# Mutations in an antibody Fv directed at an Activator of Hsp90 ATPase homologue

The target was a bacterial Activator of Hsp90 ATPase homologue 1/2-like C-terminal domain-containing protein, represented by this sequence: MKQHFDIFIRAPRQRVWATMLEAPTYEQWTSAFCEGSRFEGSWDPGARIRFLDPAGHGMVSEIAEHRPAEFVSIRHLGFIENGKEDTTSEAVRAWAPCYENYTFTEEAGGTRVNVVIDSFTGYEAMMADTWPRALASLKSLCERTN

The starting binder was an antibody Fv with these heavy and light variable domains: VH: QVQLQESGPGLVKPSETLSLTCTVSGFPVGTANGHWVRQAPGKGLEWLGVIEPSEVTIYNTPFTSRLTISVDTSKNQFSLKLSSVTAADTAVYYCARSIKGALAHWGQGTLVTVSS VL: EIVLTQSPDFQSVTPKEKVTITCRASQSVFFKLHWYQQKPDQSPKLLIKHAKTLDSGIPSRFSGSGSGTDFTLTINSLEAEDAATYYCQQHYFGRFTFGQGTKLEIK

Folding the sequences together gives this model.
Amino acid sequence: MKQHFDIFIRAPRQRVWATMLEAPTYEQWTSAFCEGSRFEGSWDPGARIRFLDPAGHGMVSEIAEHRPAEFVSIRHLGFIENGKEDTTSEAVRAWAPCYENYTFTEEAGGTRVNVVIDSFTGYEAMMADTWPRALASLKSLCERTN
Amino acid sequence: QVQLQESGPGLVKPSETLSLTCTVSGFPVGTANGHWVRQAPGKGLEWLGVIEPSEVTIYNTPFTSRLTISVDTSKNQFSLKLSSVTAADTAVYYCARSIKGALAHWGQGTLVTVSS
Amino acid sequence: EIVLTQSPDFQSVTPKEKVTITCRASQSVFFKLHWYQQKPDQSPKLLIKHAKTLDSGIPSRFSGSGSGTDFTLTINSLEAEDAATYYCQQHYFGRFTFGQGTKLEIK
């Protein structure tokens, strides 16, 4: 099931995009999903990337598309348990692949971030509760004065 | 070296606002997730909410209309306000710090009694 | 809302016994589940983090297992000081909930 979320951020696209993807700030705004969430890997097109919780569990993914400061598409491929990837089990095949897409659009005075995700069955309400908080955190990080 | 300590009035009248402060030492409060948890006498632990380094707050659903959590980085403190209290809000109130989702550091707790 | 249900609510135990406490989540929390010990008139103390990892300074007689919806705290060879109330806690999607607690008393 596809869900859509958006937020307006008073910052240039390049700043919003960089804040979203850089490791220190990535960990901060994604803490809405899981405190200590992080990534290992590259955001380059075609690159493998792992999204991990503090115990080293999470998702193995690839960057389906990346146009800097414009669009990022993450194709989620499977689960990770204790560092071991699972892209083939029956449980994974029930949902994989699924996409998490970000669009950055210049608007007067800032950037509109648009998120489109493939939600797991039964998790739609939790995603609807969580994504606005995550995006509000991203907005706060981008709009802070130094 | 990490310490959290709750302070505030131990007695609050019904319909008034319960106000508590957590004073933190051993780390800057703005770098941490600060939580409030309460425990009614003889009952289990109940999570109230958290304030994140971004200052985004997450409140447990029953408390969203009455609860405010805030941070004062200049004093290294975070605070709780719970409005319109009743006898059901009588509890020991703990502040706590999470590390990667585990509540690793706790204050000693402070009893707040709601009574006329 | 994710509900955690512990079992049993109460157990009378003998020193040196192996004790098992369970926590069941109403939906998968993967490994985002932690265990706490609370002795009378004390703050809770973190025992096990991320389902299986002992916190620093916790005796090796404590262990945790499970993932998804079913989790277990085990005390291998119980000691008298382990009489306490035990809570599980989850933090999936940034919202924390606790189980109702399991009280262990020494016979």
């Amino acid at each position: 099931m596809k869900q859509h979320f958006d937020i307006f951020i008073r910052a240039p696209r390049q700043r919003v995009w960089a804040t979203m993807l850089e490791a220190p700030t990535y960990e901060q705004w994604t803490s809405a999903f899981c405190e200590g969430s992080r990534f290992e890997g590259s955001w380059d097109p075609g690159a493998r990337i792992r999204f991990l919780d503090p115990a080293g569990h999470g998702m193995v993914s690839e960057i389906a598309e990346h146009r800097p400061a414009e669009f990022v598409s993450i194709r989620h491929l499977g689960f990770i348990e204790n560092g071991k990837e699972d892209t083939t089990s029956e449980a994974v095949r029930a949902w994989a692949p699924c996409y998490e897409n970000y669009t950055f659009t210049e608007e007067a005075g800032g950037t509109r971030v648009n998120v489109v995700i493939d939600s797991f069955t039964g998790y739609e309400a939790m995603m609807a509760d969580t994504w606005p908080r995550a995006l509000a955190s991203l907005k706060s990080l981008c709009e802070r004065t130094n | 070296q990490v310490q959290l300590q709750e302070s505030g009035p131990g007695l609050v009248k019904p319909s008034e606002t319960l106000s508590l402060t957590c004073t933190v030492s051993g780390f800057p409060v703005g770098t941490a997730n600060g939580h409030w948890v309460r425990q009614a006498p003889g009952k289990g632990l109940e999570w109230l909410g958290v304030i994140e380094p971004s200052e985004v707050t997450i409140y447990n659903t029953p408390f969203t209309s009455r609860l405010t959590i805030s941070v004062d980085t200049s004093k290294n403190q975070f605070s709780l306000k719970l409005s319109s209290v009743t006898a059901a809000d009588t509890a020991v109130y703990y502040c706590a710090r999470s590390i990667k989702g585990a509540l690793a550091h706790w204050g000693q707790g402070t009893l707040v009694t709601v009574s006329s | 809302e994710i509900v955690l249900t512990q079992s049993p609510d109460f157990q009378s135990v003998t020193p040196k016994e192996k004790v098992t406490i369970t926590c069941r989540a109403s939906q998968s929390v993967f490994f985002k589940l932690h265990w706490y010990q609370q002795k009378p008139d004390q703050s809770p103390k973190l025992l096990i983090k991320h389902a299986k990892t002992l916190d620093s300074g916790i005796p090796s007689r404590f262990s945790g297992s499970g993932s998804g919806t079913d989790f277990t705290l085990t005390i291998n060879s119980l000691e008298a000081e382990d009489a306490a109330t035990y809570y599980c806690q989850q933090h999936y999607f940034g919202r924390f909930t606790f189980g109702q607690g399991t009280k262990l008393e020494i016979k």

The site was largely helical. On the target, Phe33, Tyr123, Met126 and Met127 formed a hydrophobic patch facing the light chain, while Arg133, Ser137 and Ser140 presented a more polar surface to CDR-H2. Target loops supplied Glu35, which faced CDR-H1 and CDR-H3, as well as Asp53 and Pro54.

Binder residues are labelled heavy or light, and all others belong to the target; numbering is sequential along each chain. All structures and binding effects came from computation rather than measurement. Each candidate was ranked against the reference, the best design up to that point.

## Heavy S54T

Heavy Ser54 in CDR-H2 lay against Ser137 and hydrogen-bonded to it, with a further backbone hydrogen bond to Ser140. Its mutation to threonine greatly increased predicted affinity, and the candidate became the reference. Threonine kept these interactions, adding contact with Leu141 and a backbone hydrogen bond to Arg144. Its extra methyl group probably supplied hydrophobic packing without sacrificing the hydroxyl.

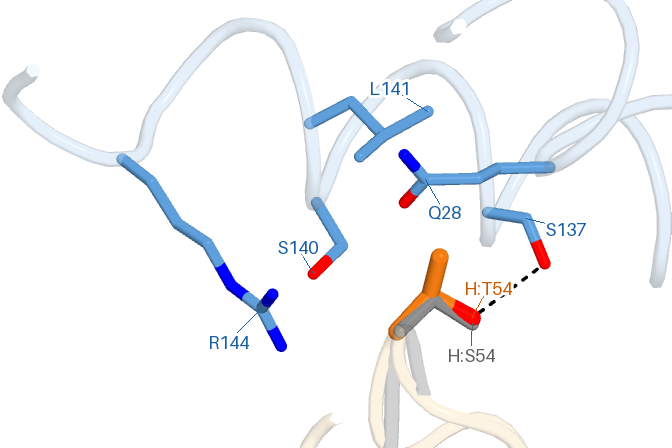
Heavy S54T, with the old side chain in gray, the new one in orange, and target Gln28, Ser137, Ser140, Leu141 and Arg144 in blue. Each close-up shows one of several predicted models, with close polar atoms joined by dashes; the description keeps to bonds found in a majority of the models.

## Light F93H and light R95G

This candidate altered two CDR-L3 residues. Light Phe93 rested on Met126, Met127 and Thr130 and made backbone hydrogen bonds with Phe33 and Arg133. Light Arg95 formed a salt bridge with Asp129, close to the like charge of Arg133.

Predicted affinity decreased sharply, and the pair was discarded. No reliable binding geometry emerged. A polar histidine may have suited the methionines poorly, or glycine may have cost the salt bridge and loosened the loop, but the effects could not be separated.

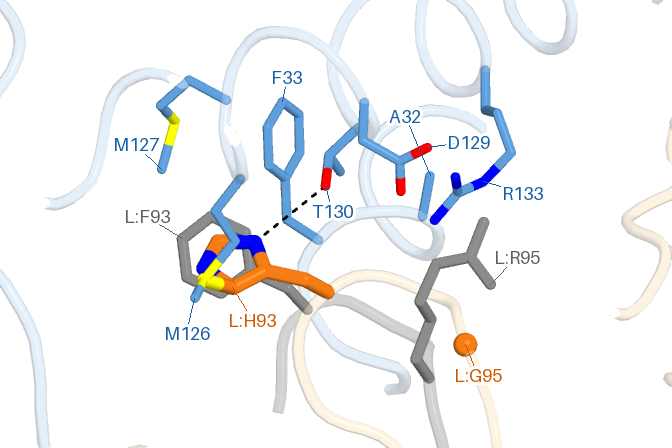
Light F93H and R95G with target Phe33, Met126, Met127, Asp129, Thr130 and Arg133.

## Light F93M

Light Phe93, seated on Met126, Met127 and Thr130, was next changed to methionine. Predicted affinity was essentially unchanged, so the reference kept phenylalanine. Methionine preserved the packing and backbone hydrogen bonds and also lay against Phe33. The position appeared to accept a sizeable nonpolar side chain, aromatic or otherwise.

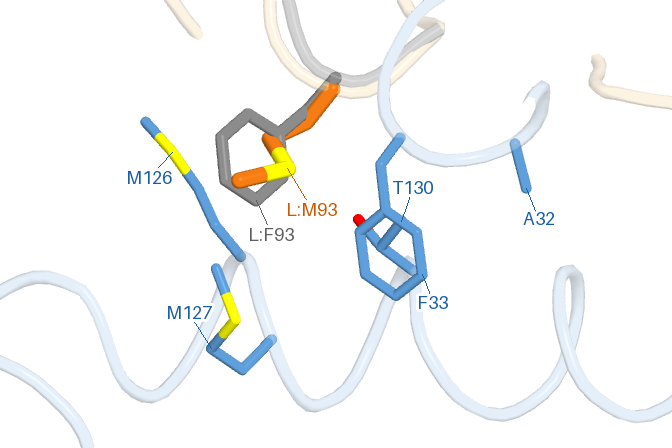
Light F93M with target Ala32, Phe33, Met126, Met127 and Thr130.

## Heavy K100N and light K32S

Two lysines were replaced together. Heavy Lys100 touched Pro54 and made a backbone hydrogen bond to Glu35, while light Lys32 contacted Cys34 and formed a salt bridge with Asp53. The candidate roughly matched the reference in predicted affinity and was not carried forward.

Heavy Asn100 retained the lysine's interactions, but light Ser32 only grazed Cys34 and Asp53, and light Tyr92 lost contact with Met126. The salt bridge may have contributed little net energy, as is common where water competes for charged groups.

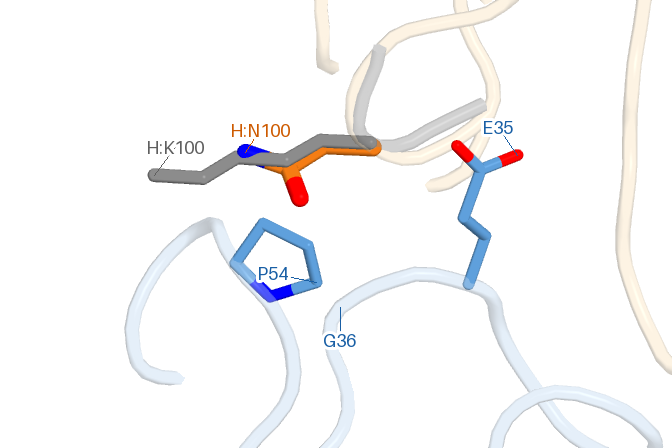
Heavy K100N with target Glu35, Gly36 and Pro54.

## Heavy S98R

Arginine replaced heavy Ser98, a CDR-H3 residue hydrogen-bonded to Glu35. A large decrease in predicted affinity followed, and serine was kept. Although arginine lay against Glu35 and formed a salt bridge with it, heavy Asn33 lost both its hydrogen bond and its packing with that glutamate. The long side chain probably disrupted a polar network worth more than the new charge pair.

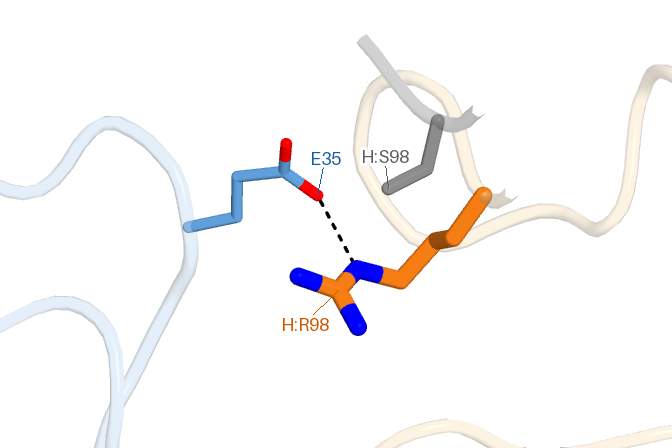
Heavy S98R with target Glu35.

## Heavy G101K and light G94A

These mutations gave side chains to two glycines. Heavy Gly101 made a backbone hydrogen bond to Glu35, and light Gly94 lightly brushed Ala32 and Phe33. Predicted affinity fell steeply, leaving the reference as it was. The complex could not be modelled with confidence. Either position might have lacked room for a side chain or needed a backbone conformation that favors glycine.

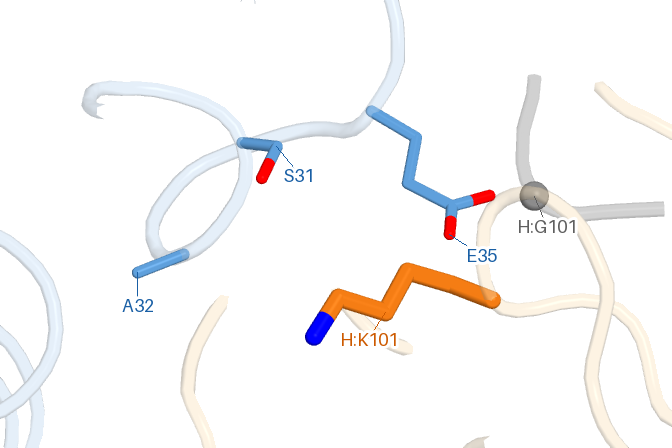
Heavy G101K with target Ser31, Ala32 and Glu35.

## Heavy T54Y

Tyrosine was substituted for heavy Thr54, which contacted Leu141, hydrogen-bonded to Ser137 and made backbone hydrogen bonds to Ser140 and Arg144. The mutation strongly decreased predicted affinity and was dropped.

Tyrosine spread across Gln28, Ser140, Leu141 and Arg144 but kept none of the hydrogen bonds. Elsewhere, light Ile2 gained contact with Met126, while packing was lost between heavy Asn33 and Glu35, heavy Val56 and Ala136, and light Tyr92 and Met126. The bulky ring seemed to have shifted the fit of both chains.

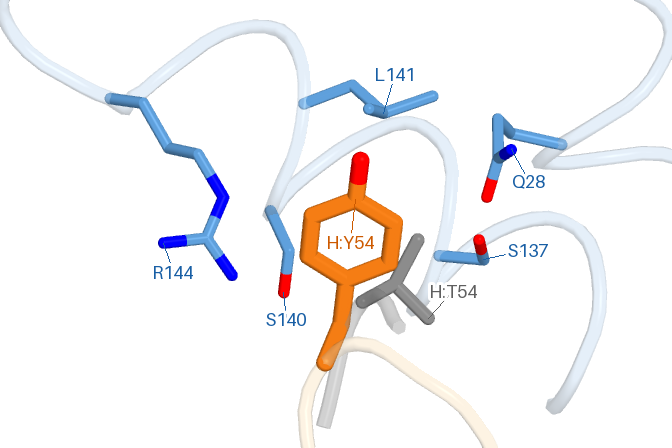
Heavy T54Y with target Gln28, Ser137, Ser140, Leu141 and Arg144.

## Heavy S98D

Heavy Ser98, the hydrogen-bond partner of Glu35, was this time mutated to aspartate. Predicted affinity decreased greatly, and the reference stood. The model gave no dependable placement, but a carboxylate here would be expected to repel Glu35 and could not ordinarily donate a hydrogen bond. Together with the arginine result, this suggested a preference for a small, neutral donor.

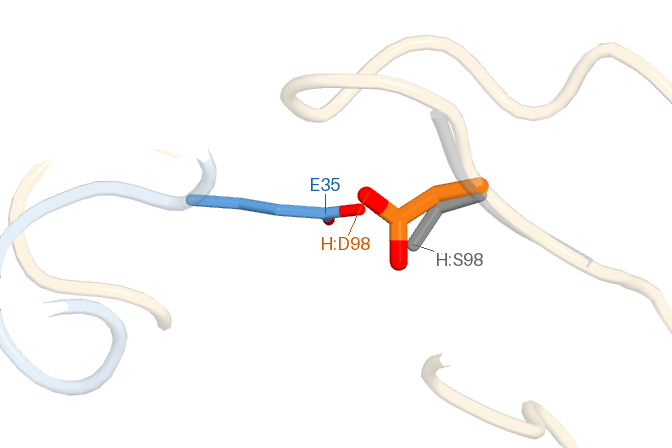
Heavy S98D, with the variant laid onto the earlier design's pose beside target Glu35.

## Light F31A

Light Phe31 in CDR-L1, which leaned on His57 and Glu81, was shortened to alanine. Predicted affinity increased, making this candidate the reference. Alanine made only glancing contact with Ala55 and His57, so the contacts did not explain the gain. A large hydrophobic ring may simply have been a poor match for this polar surface.

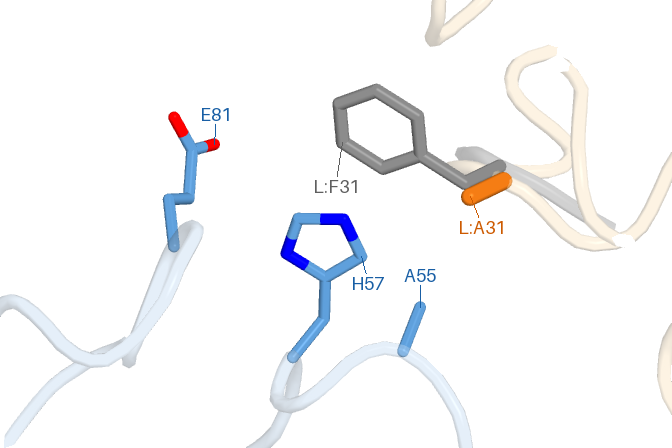
Light F31A with target Ala55, His57 and Glu81.

## Heavy T54N

In the updated reference, heavy Thr54 still touched Leu141 and hydrogen-bonded to Ser137 and, through the backbone, Ser140. With asparagine in its place, predicted affinity was far lower, and threonine was retained. The binding geometry was too uncertain to interpret. An amide, though polar, probably could not reproduce the placement of threonine's hydroxyl and methyl groups.

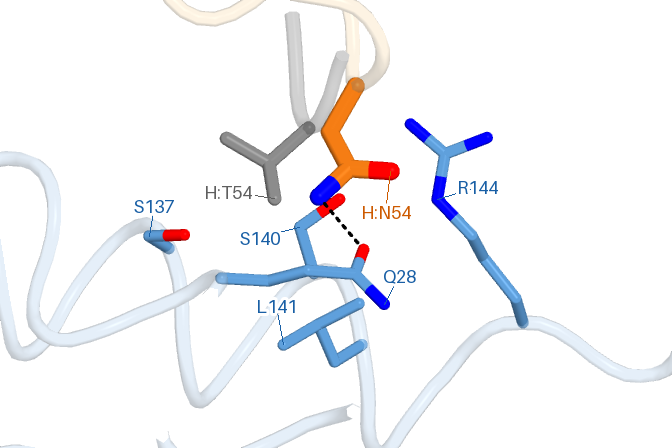
Heavy T54N with target Gln28, Ser137, Ser140, Leu141 and Arg144.

## Heavy P53V

Valine replaced heavy Pro53, which made a backbone hydrogen bond to Arg144. The result was an increase in predicted affinity, and the mutation entered the reference. Valine kept the same bond, while heavy Asn33 lost its packing against Glu35. Nothing in these contacts accounted for the improvement, although releasing proline's backbone constraint may have let CDR-H2 settle more favorably.

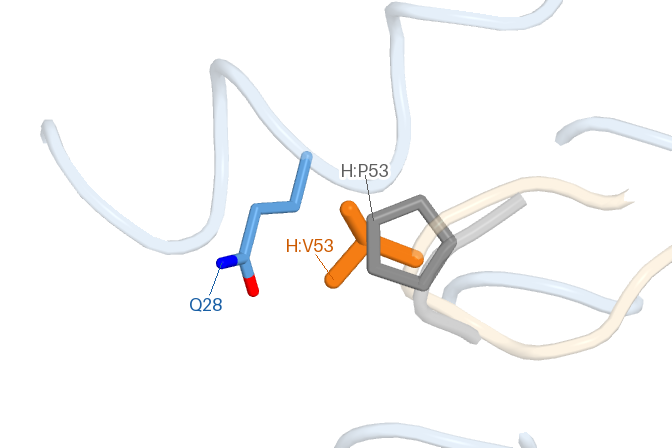
Heavy P53V with target Gln28.

## Heavy E52L and light F93M

This candidate carried a mutation in each chain. Heavy Glu52 scarcely reached Ser31, Ala32 and Ser137, whereas light Phe93 sat against Phe33, Met126, Met127 and Thr130. Together the mutations increased predicted affinity, and both were carried forward.

Heavy Leu52 packed against Ala32. Light Met93 kept the hydrophobic contacts and the main-chain bond with Phe33, while its other backbone hydrogen bond moved from Arg133 to Thr130. Light Gly94 also gained a main-chain bond with Phe33. Since light F93M alone had been neutral in an earlier reference, exchanging an unpaired charge for leucine was a plausible source of the gain, but heavy E52L was never tested alone.

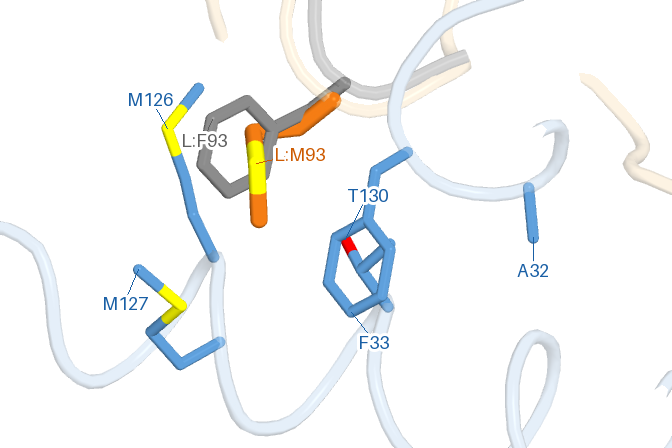
Light F93M with target Ala32, Phe33, Met126, Met127 and Thr130.

## Heavy T54N alongside heavy Leu52 and Val53

Asparagine was tried again in the altered CDR-H2, where heavy Thr54 still engaged Ser137, Ser140 and Leu141. Predicted affinity again decreased sharply, and the reference was kept. Asparagine touched Ser140 and held the backbone hydrogen bond there, but lost the bond to Ser137 and the packing with Ser137 and Leu141. This supported the inference that threonine's value lay in serving both of those residues.

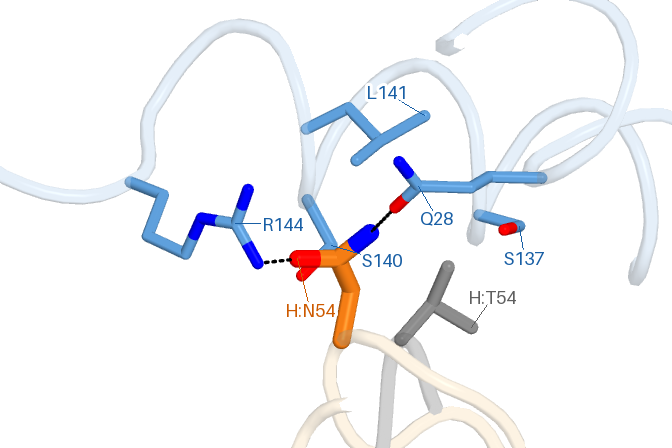
Heavy T54N shown among target Gln28, Ser137, Ser140, Leu141 and Arg144.

## Heavy K100H and light Y92G

Histidine replaced heavy Lys100, which contacted Pro54 and made a backbone hydrogen bond to Glu35, and glycine replaced light Tyr92, which lay on Tyr123 and Met126. The pair produced a large decrease in predicted affinity and was not adopted.

Neither new residue held a stable contact with the target. Light Ile2 also lost Met126, and light Met93 lost its packing and main-chain bond with Phe33. Removing the tyrosine ring may have undermined the hydrophobic interface, although histidine could also have been responsible.

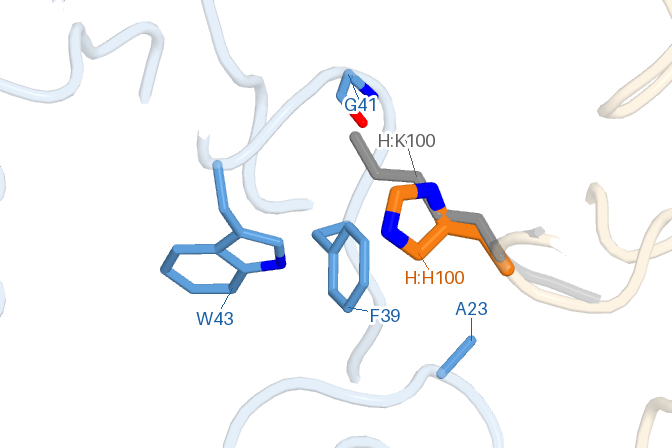
Heavy K100H, with the old binder laid onto the new pose and target Ala23, Phe39, Gly41 and Trp43 drawn.

## The highest-ranked design

The best design combined heavy E52L, P53V and S54T with light F31A and F93M: VH: QVQLQESGPGLVKPSETLSLTCTVSGFPVGTANGHWVRQAPGKGLEWLGVILVTEVTIYNTPFTSRLTISVDTSKNQFSLKLSSVTAADTAVYYCARSIKGALAHWGQGTLVTVSS VL: EIVLTQSPDFQSVTPKEKVTITCRASQSVFAKLHWYQQKPDQSPKLLIKHAKTLDSGIPSRFSGSGSGTDFTLTINSLEAEDAATYYCQQHYMGRFTFGQGTKLEIK

Its predicted affinity was far above that of the starting Fv, and its interface was modelled with confidence.

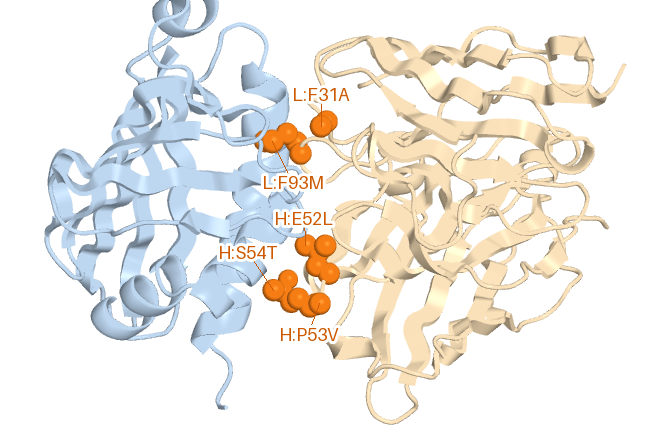
The whole final complex, with the target in pale blue, the binder in pale orange and side chains that differ from the start as orange spheres.

## What the predictions favored

Against the Ser137 helix, the predictions favored threonine at heavy 54, offering a hydroxyl to Ser137 and nonpolar contact to Leu141. Serine, asparagine and tyrosine all ranked far lower. Valine was preferred to proline at heavy 53, and leucine at heavy 52, facing Ala32, belonged to a favorable pair.

Around Glu35, they favored the compact, neutral hydrogen-bonding group of heavy Asn33, Ser98 and Gly101. On the hydrophobic patch, they accepted methionine or phenylalanine at light 93, with light Tyr92 alongside and light Arg95 paired with Asp129. Near His57 and Glu81, alanine outranked phenylalanine at light 31.

The predictions argued against arginine or aspartate at heavy 98. On the less specific evidence of paired mutations, they also discouraged enlarging heavy Gly101 and light Gly94, placing histidine at light 93 or heavy 100, and reducing light Tyr92 or Arg95 to glycine. Overall, they favored side chains that added nonpolar contact while preserving the hydrogen bonds to Glu35, Ser137 and the Phe33 backbone.